Antibody Fv variants against a bacterial YCII-related domain

The surface this antibody covers is mostly one face of a helix, with charged residues toward either end and small nonpolar ones in the middle, together with parts of the neighbouring strand and loops. It belongs to a bacterial YCII-related domain-containing protein. All structures and binding effects described here are computed, and none has been measured.

Target sequence: MSICIDFFYFMKNDPDKIREVVPAHIAYWKNNNFEKYIGGPFADRSGGLISFEAMGLADATAIIEKDPFIVHGLIAEKWIKEWMPEK

Starting Fv: VH: EVQLVQSGAEVKKPGASVKVSCKASGYHFTHHIIHWVRQAPGQGLEWIGGILPTGGTAKYRQKFQGRVTMTADTSTSTVYMELSSLRSEDTAVYYCAREDYIWEGDDPFLTIAVWGQGTLVTVSS VL: DVQVTQSPSSLSASVGDRVTITCRSSQSVKNSWGYNVLSWYLHKPGKAPQLLIYEASRRFSGVPDRFSGSGSGTDFTLTISSLQPEDFATYYCMQIEYWPITFGQGTKVEIK

Computed backbone of the complex, before any changes:
Amino acid sequence: MSICIDFFYFMKNDPDKIREVVPAHIAYWKNNNFEKYIGGPFADRSGGLISFEAMGLADATAIIEKDPFIVHGLIAEKWIKEWMPEK
Amino acid sequence: EVQLVQSGAEVKKPGASVKVSCKASGYHFTHHIIHWVRQAPGQGLEWIGGILPTGGTAKYRQKFQGRVTMTADTSTSTVYMELSSLRSEDTAVYYCAREDYIWEGDDPFLTIAVWGQGTLVTVSS
Amino acid sequence: DVQVTQSPSSLSASVGDRVTITCRSSQSVKNSWGYNVLSWYLHKPGKAPQLLIYEASRRFSGVPDRFSGSGSGTDFTLTISSLQPEDFATYYCMQIEYWPITFGQGTKVEIK
């Protein structure tokens, strides 16, 4: 049974390295076809929100830990929460 | 500075396989998708698939699914495309190409600007 | 898949002519930022494709200003304001918003 996950994050102040890694970050989420994926940066580009379905919090955490932003140590603060959206 | 250099021309018989290499330099190899595109004689450009070298999944156009495999070797900064069960209609020039963002201020614009020189693969009996 | 249809498939022109090539996609190629993820290429036999225009209307570095692009969403145009001898080639539009990446079928521009 899948659950809806919100991954909400803020970036470290390292704009040159962030720009260098942005293509890999976008490619990771674009190419893996995660169920019900929707994501993007905040308007001020301080961080972003990514929502997707996973088979549980452990599954979601494993997916998120492969994000190139995390792999390259570029995230200052993040939250990973199960979200129960209302219609 | 960014370059993609491809392996040389190949002549193959129907039913064989071909493996074309694309050596990248001048950028962070693992940070960009490499696409493969071909042009058969008298035909337009046709996308085959793409790969993100680091841990990424290769994706292929449906008509090539099952006959194409794309791999990357990060130790040599080289991407490979292998096409099997070759037919005469697979005769084409094969290009690798790097997906990138052109930055204007903080605005990233997605395109493909850097291409390999092309590799002619001829399939004849 | 997003279909991309180019018109005309070929044309004959003289040096100095104004040339217009159109490209239509089966669905919008505008991303969530409002950017049209549509590029134009020049391709000559024996050479790799050369990027001319990205984001529908932005000229790539080193591309002469006689090349211009316009359009949004599904309908796009490449214009060569005054055709030069080096411009006889085949031109392709490409969308990369969606996989599979798709190209127009090409427009061959030939000397009259």

Numbering runs sequentially along each chain rather than by an antibody scheme. Binder residues are marked VH or VL, and unmarked residues are the target's.

In the starting model, CDR-H1 lies along the helix from Glu20 to Ala27, and CDR-H2 continues toward Asn31 and Asn33. CDR-H3 sets aromatic rings against the helix and aspartates against Arg19 and Arg45, while VL tryptophans meet Pro41 and Lys30. Each mutant is made from, and compared with, the reference, meaning the best design so far. At first that is the starting Fv.

With VH His31→Trp/VH Glu99→Tyr, the binder is expected to bind less tightly. VH His31, in CDR-H1, rests on Ala24, shares a backbone hydrogen bond with it, and also bonds to His72 and the backbone of Glu20. VH Glu99, in CDR-H3, only grazes Lys30. The mutant cannot be placed reliably on the target. Disruption of the histidine's network is a plausible cause, but either replacement could be responsible.

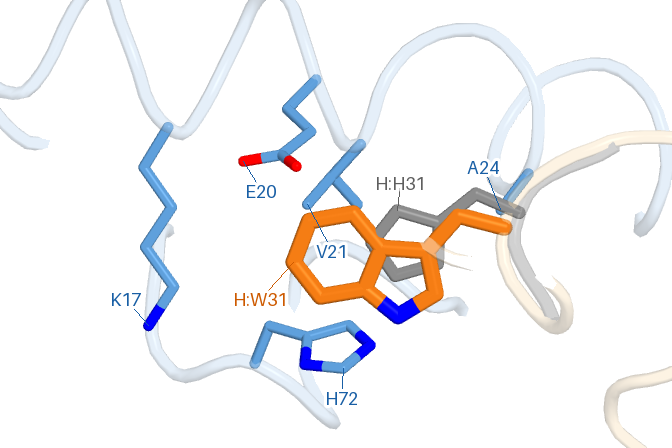
VH His31→Trp beside Glu20, Val21, Ala24 and His72, with the old side chain gray, the new one orange and the target's residues blue. Only one of the repeated predictions is pictured each time, with dashes for its possible hydrogen bonds; the text follows the consensus of the predictions, so the two can differ.

For VH Tyr101→Trp/VL Trp33→Gln, the predicted hold on the target is looser. VH Tyr101 of CDR-H3 lies across Pro23 and Ile26, and VL Trp33 of CDR-L1 covers Pro41. Aromatic faces pack well against proline rings, and here one is enlarged while the other is removed. With no dependable model of the new complex, we cannot say which matters more.

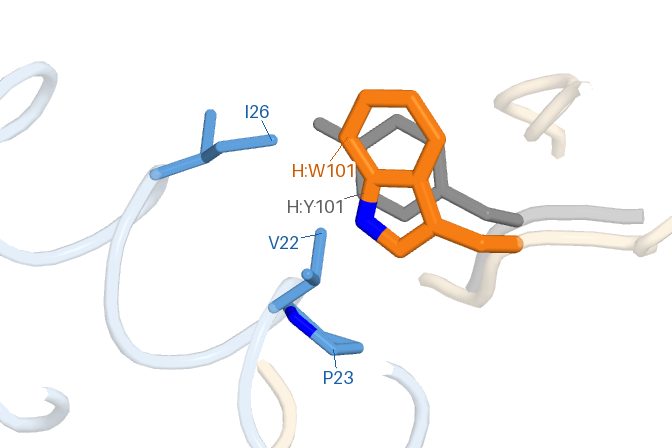
VH Tyr101→Trp with the target's Val22, Pro23 and Ile26.

VH Gly105→Thr/VH Asp106→Tyr is expected to weaken binding. In this stretch of CDR-H3, the backbone of VH Gly105 hydrogen-bonds to Arg19, while VH Asp106 forms a salt bridge with Arg19 and bonds to Arg45 through its backbone. Where the new residues sit is uncertain. A branched residue in place of glycine, next to a bulky ring, may distort the backbone that both arginines engage.

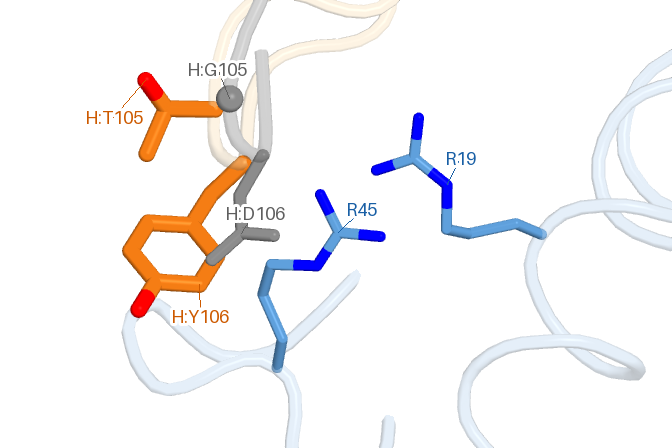
VH Gly105→Thr/VH Asp106→Tyr near the target's Arg19 and Arg45.

With VH Tyr101→Lys alone, the binder is predicted to bind less tightly. The ring over Pro23 and Ile26 is gone, and no trustworthy binding geometry emerges. A flexible, charged chain is probably a poor cover for these nonpolar side chains.

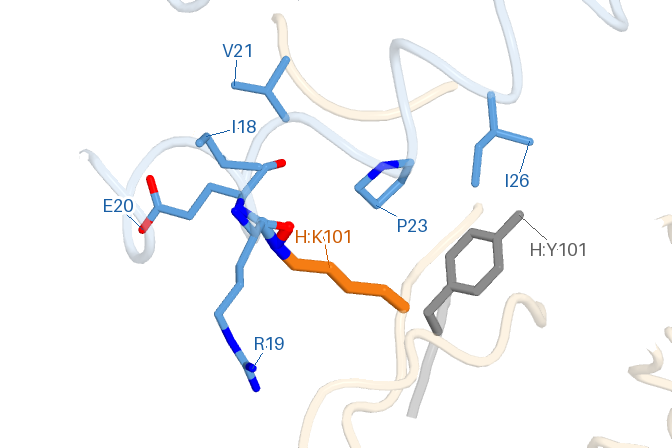
VH Tyr101→Lys alongside target residues including Arg19, Glu20, Pro23 and Ile26.

The replacement VH Trp103→Tyr gives a looser computed hold. The CDR-H3 tryptophan leans against Arg19 and Val22, whereas the tyrosine's contacts cannot be assigned with confidence. Aromatic character alone seems insufficient, perhaps because it takes the broader indole to span both residues.

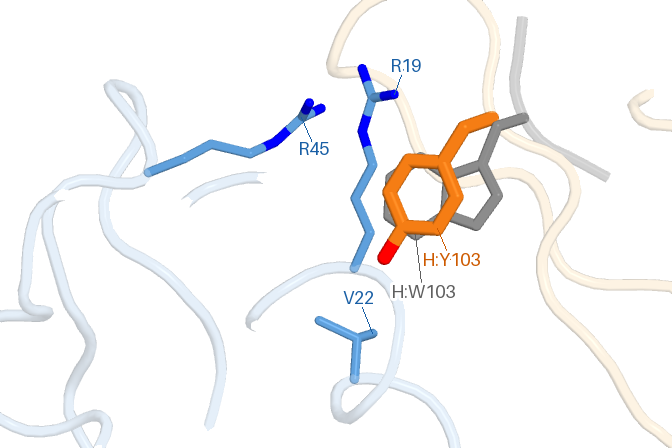
VH Trp103→Tyr with Arg19, Val22 and Arg45 of the target.

VH His32→Val is expected to weaken binding. This CDR-H1 histidine sits against Pro23, sharing it with VH Tyr101. The mutant's placement is unresolved, but a short, branched valine may be unable to reproduce the contact that a flat ring makes with proline.

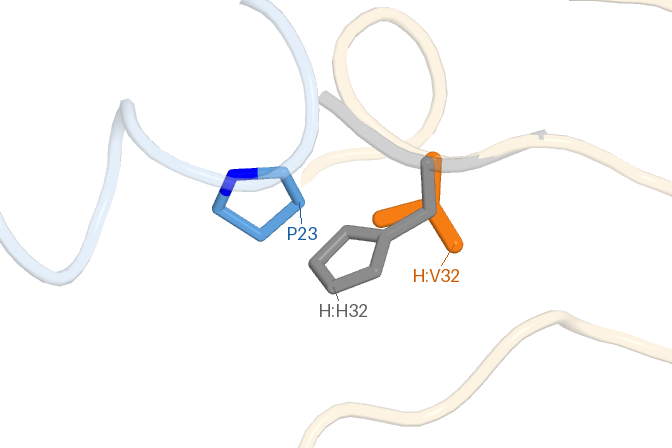
VH His32→Val next to the target's Pro23.

With VH Leu52→Ser/VH Lys59→Tyr, the Fv is expected to bind less tightly. Both positions are in CDR-H2, where the leucine covers Ala27 and the lysine runs along Asn31 to hydrogen-bond with Asn33. Serine offers less nonpolar surface, and tyrosine lacks lysine's flexible reach. Either could hurt, and the modelled complex is too uncertain to separate them.

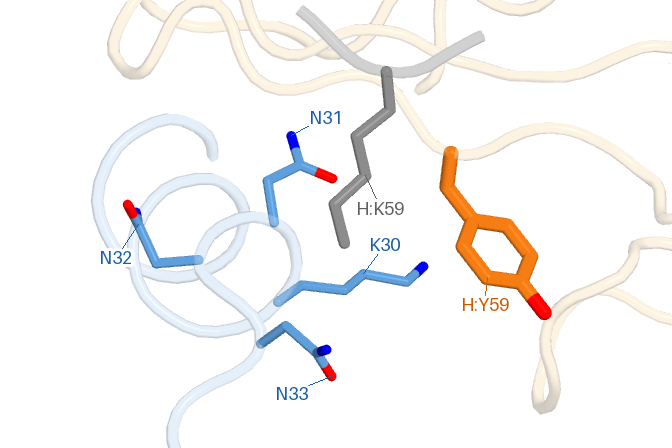
VH Lys59→Tyr beside the target's Lys30, Asn31, Asn32 and Asn33.

For VH Asp106→Glu, the predicted hold is neither appreciably tighter nor looser, and the reference stays. The longer acid loses the salt bridge with Arg19 but keeps its backbone bond to Arg45. Elsewhere, the backbone of VH Thr57 gains a hydrogen bond to Asn31. That gain may compensate, or the bridge may be worth little.

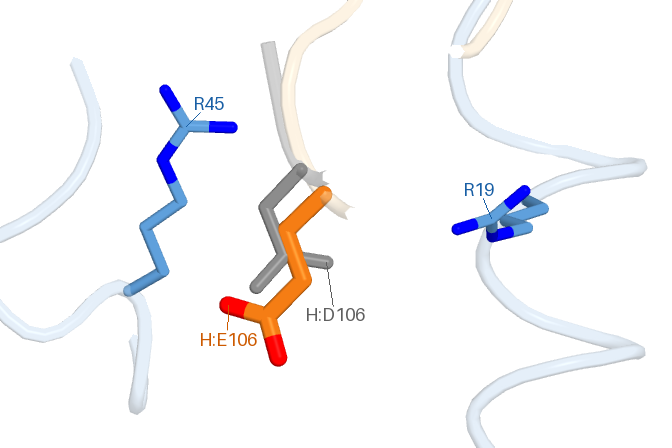
VH Asp106→Glu with the target's Arg19 and Arg45.

VH Asp106→Asn is expected to leave binding about as it is. The neutral amide makes only glancing contact with Arg45, and both the salt bridge and the backbone bond disappear. Taken with the glutamate result, this suggests that the charge is dispensable here. Surface salt bridges often yield little, because both partners must give up favorable contact with water.

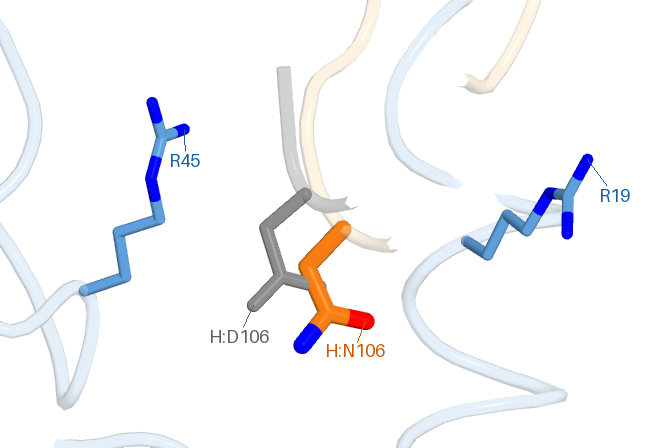
VH Asp106→Asn near Arg19 and Arg45 of the target.

With VH His31→Val/VL Trp33→Phe, the binder is predicted to bind less tightly. Valine cannot make the side-chain hydrogen bonds available to histidine near Glu20 and His72, and phenylalanine offers Pro41 a smaller face than tryptophan does. These are chemical inferences only, since the mutant has no well-defined position on the target.

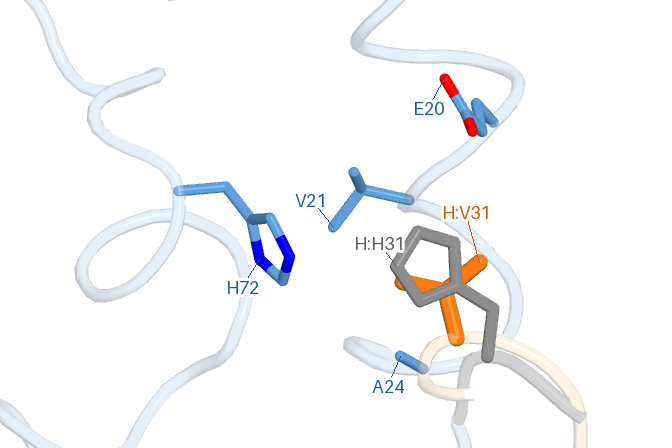
VH His31→Val among the target's Glu20, Val21, Ala24 and His72.

After VH Leu110→Gln, the computed hold is much the same. Either side chain at this CDR-H3 position just brushes Lys30, as one would expect of a peripheral residue. The backbone of VL Ile96 gains a hydrogen bond to Lys30 while VH Lys59 loses its bond to Asn33, and these shifts may cancel. The leucine stays.

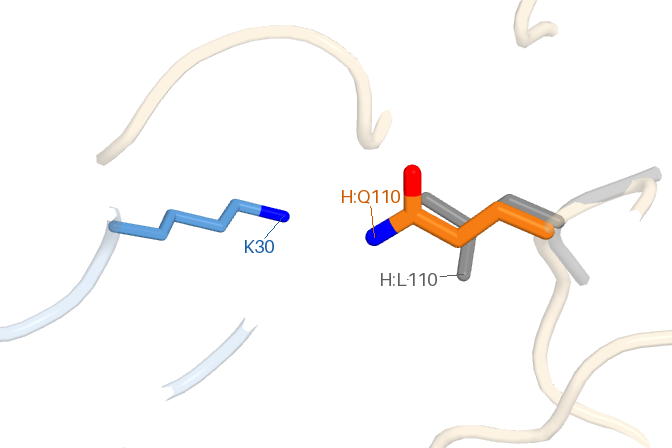
VH Leu110→Gln beside the target's Lys30.

VH Leu52→Ile is expected to leave binding essentially unchanged. Isoleucine keeps the contact with Ala27 and also reaches Asn31, to no evident benefit, so it is not kept. The position appears to accept either shape of a medium-sized aliphatic side chain.

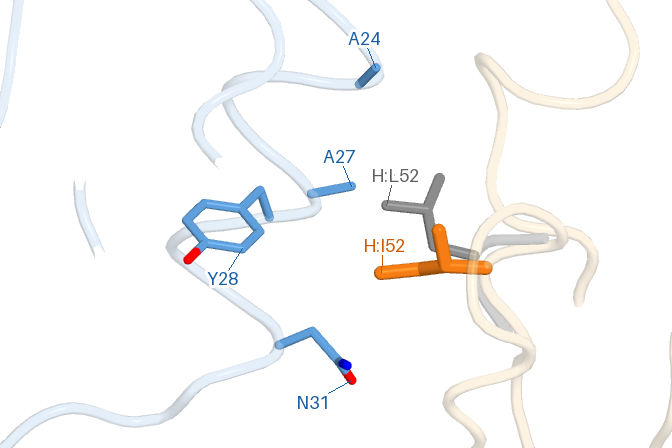
VH Leu52→Ile with the target's Ala24, Ala27, Tyr28 and Asn31.

With VH His32→Lys/VH Leu110→Tyr, the binder is expected to bind less tightly. A charged chain replaces the ring on Pro23, and a larger residue replaces the leucine near Lys30. No reliable contacts can be read for either. The earlier valine result casts suspicion on losing VH His32, although the tyrosine may contribute too.

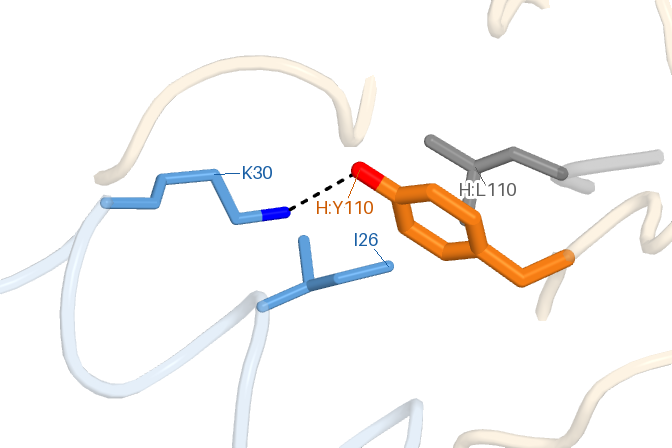
VH Leu110→Tyr near the target's Ile26 and Lys30.

For VH Thr54→Tyr, the predicted hold is far tighter, and this mutant becomes the reference. The CDR-H2 threonine has no lasting contact with the target. Tyrosine reaches Tyr28, Lys66 and Pro68, packing against them and hydrogen-bonding to the backbone of Lys66. Nearby, VH Thr57 now rests on Asn31 and bonds to Asn32. The gain probably comes from extending the interface onto a second helix, where a long aromatic side chain with a polar tip can both bury surface and satisfy a backbone group.

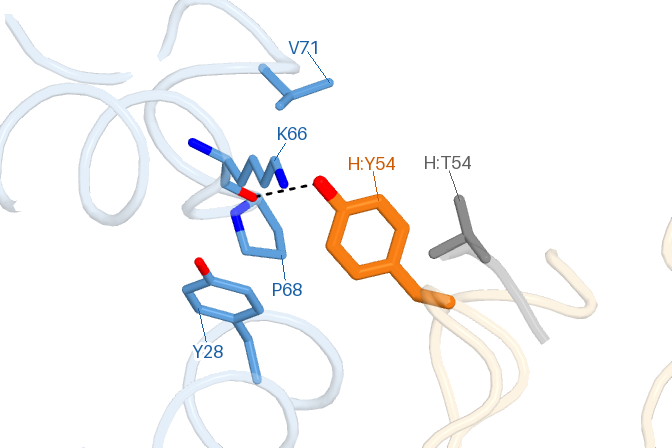
VH Thr54→Tyr with the target's Tyr28, Lys66, Pro68 and Val71.

VH Gly55→Asp is expected to improve binding, and it joins VH Tyr54 in the reference. The glycine has no steady partner, whereas aspartate hydrogen-bonds to Asn32, whose amide is a natural donor for a carboxylate. Other bonds are given up: VH Thr57 releases Asn32, VH Lys59 releases Asn33, and VH His31 trades its bond to the Glu20 backbone for packing against that residue. The aspartate may simply be the better partner for Asn32, though the contacts alone do not explain the net gain.

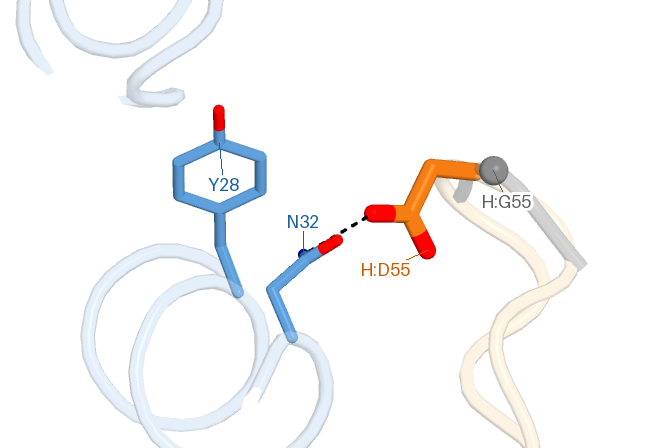
VH Gly55→Asp beside the target's Tyr28 and Asn32.

With VH His28→Thr/VL Trp99→Glu, the binder is expected to bind more tightly, and both replacements are carried forward. In CDR-H1, threonine keeps the hydrogen bond to Glu20 without the histidine's packing. In CDR-L3, the tryptophan lies against Lys30 and Asn31, while glutamate scarcely reaches Lys30. Meanwhile VH Thr57 gains a hydrogen bond to Asn31, and VH Lys59 recovers its bond to Asn33. Removing the indole may let CDR-H2 settle, and an acid may suit the surroundings of Lys30, but neither replacement is tested alone.

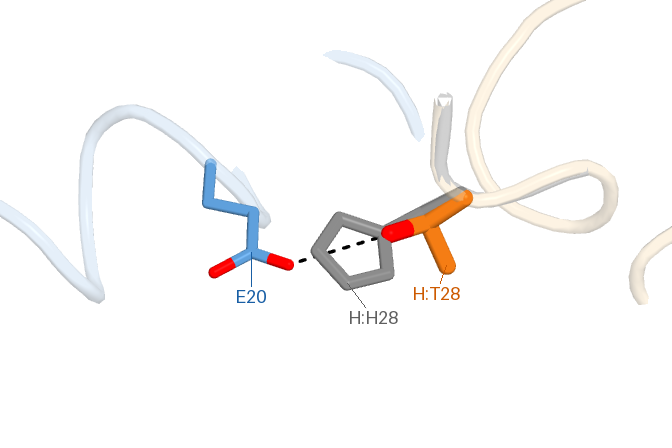
VH His28→Thr next to the target's Glu20.

The pair VH His31→Tyr/VL Trp33→Leu gives a looser predicted hold. Tyrosine preserves the histidine's packing with Glu20, Val21 and Ala24 and the backbone bond to Ala24, and it adds packing and a hydrogen bond with His72. VL Trp33 spans Pro41, Ala43 and Arg45 in the reference, and leucine retains only a faint touch on Arg45. The contacts therefore point to the lost indole as the likelier cause, without proving it.

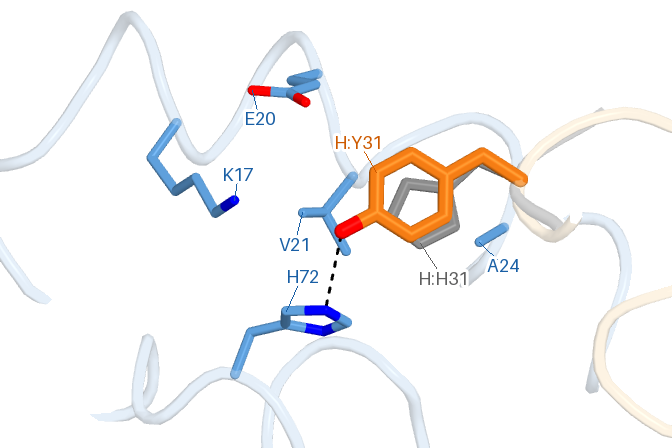
VH His31→Tyr with Glu20, Val21, Ala24 and His72 of the target.

VH Lys59→Tyr on its own is expected to weaken binding. Lysine lies along Asn31 and hydrogen-bonds to Asn33 and the backbone of Lys30. Tyrosine keeps the packing but neither bond. The helix ends here, exposing backbone carbonyls, and an amino group on a flexible chain probably serves such a site better than a rigid phenol.

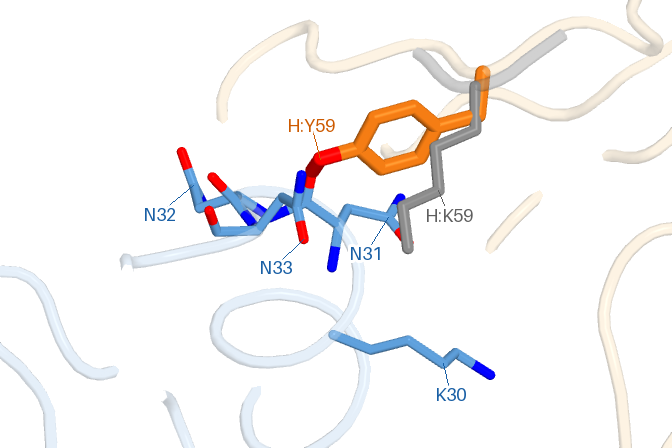
VH Lys59→Tyr with the target's segment from Lys30 to Asn33.

The best design overall carries VH His28→Thr/VH Thr54→Tyr/VH Gly55→Asp/VL Trp99→Glu and is predicted to bind far more tightly than the starting Fv, with a confidently modelled interface.

Final Fv: VH: EVQLVQSGAEVKKPGASVKVSCKASGYTFTHHIIHWVRQAPGQGLEWIGGILPYDGTAKYRQKFQGRVTMTADTSTSTVYMELSSLRSEDTAVYYCAREDYIWEGDDPFLTIAVWGQGTLVTVSS VL: DVQVTQSPSSLSASVGDRVTITCRSSQSVKNSWGYNVLSWYLHKPGKAPQLLIYEASRRFSGVPDRFSGSGSGTDFTLTISSLQPEDFATYYCMQIEYEPITFGQGTKVEIK

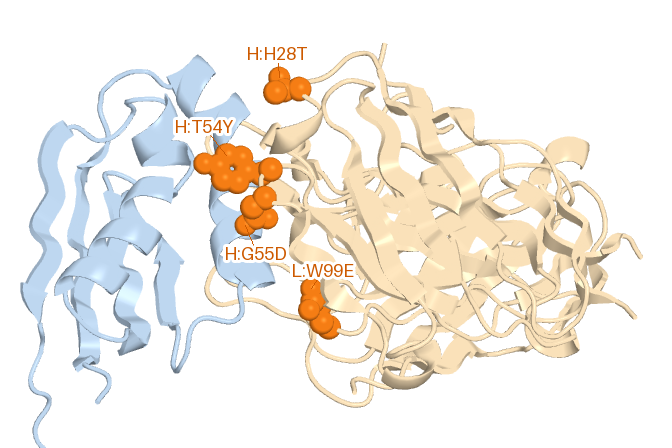
The whole final complex, with the target pale blue, the binder pale orange and the side chains that differ from the start as orange spheres.

Against this target, the predictions favor rings and aliphatic side chains over the middle of the helix, with polar partners at its ends. The clearest gain is tyrosine at VH 54, reaching Tyr28, Pro68 and the Lys66 backbone. VH His32 and VH Tyr101 are favored around Pro23, and VH Trp103 over Arg19 and Val22, while leucine or isoleucine at VH 52 covers Ala27 alongside VH Ile33. The asparagines at the end of the helix call for hydrogen-bonding side chains, supplied by VH Asp55, VH Thr57 and VH Lys59.

VH Thr28 and VL Glu99 are favored as a pair. VH His31, VH Gly105 and VL Trp33 look worth keeping, though that evidence also comes only from double mutants. The final model has salt bridges from VH Glu99 to Lys30 and from VH Asp107 to Arg45, neither tested in isolation. There is latitude at VH 106 for glutamate or asparagine, and at VH 110 for glutamine. The predictions argue against shrinking the rings that cover the helix, putting lysine against Pro23, adding bulk at VH 105 and VH 106 together, and exchanging the flexible donor at VH 59 for tyrosine.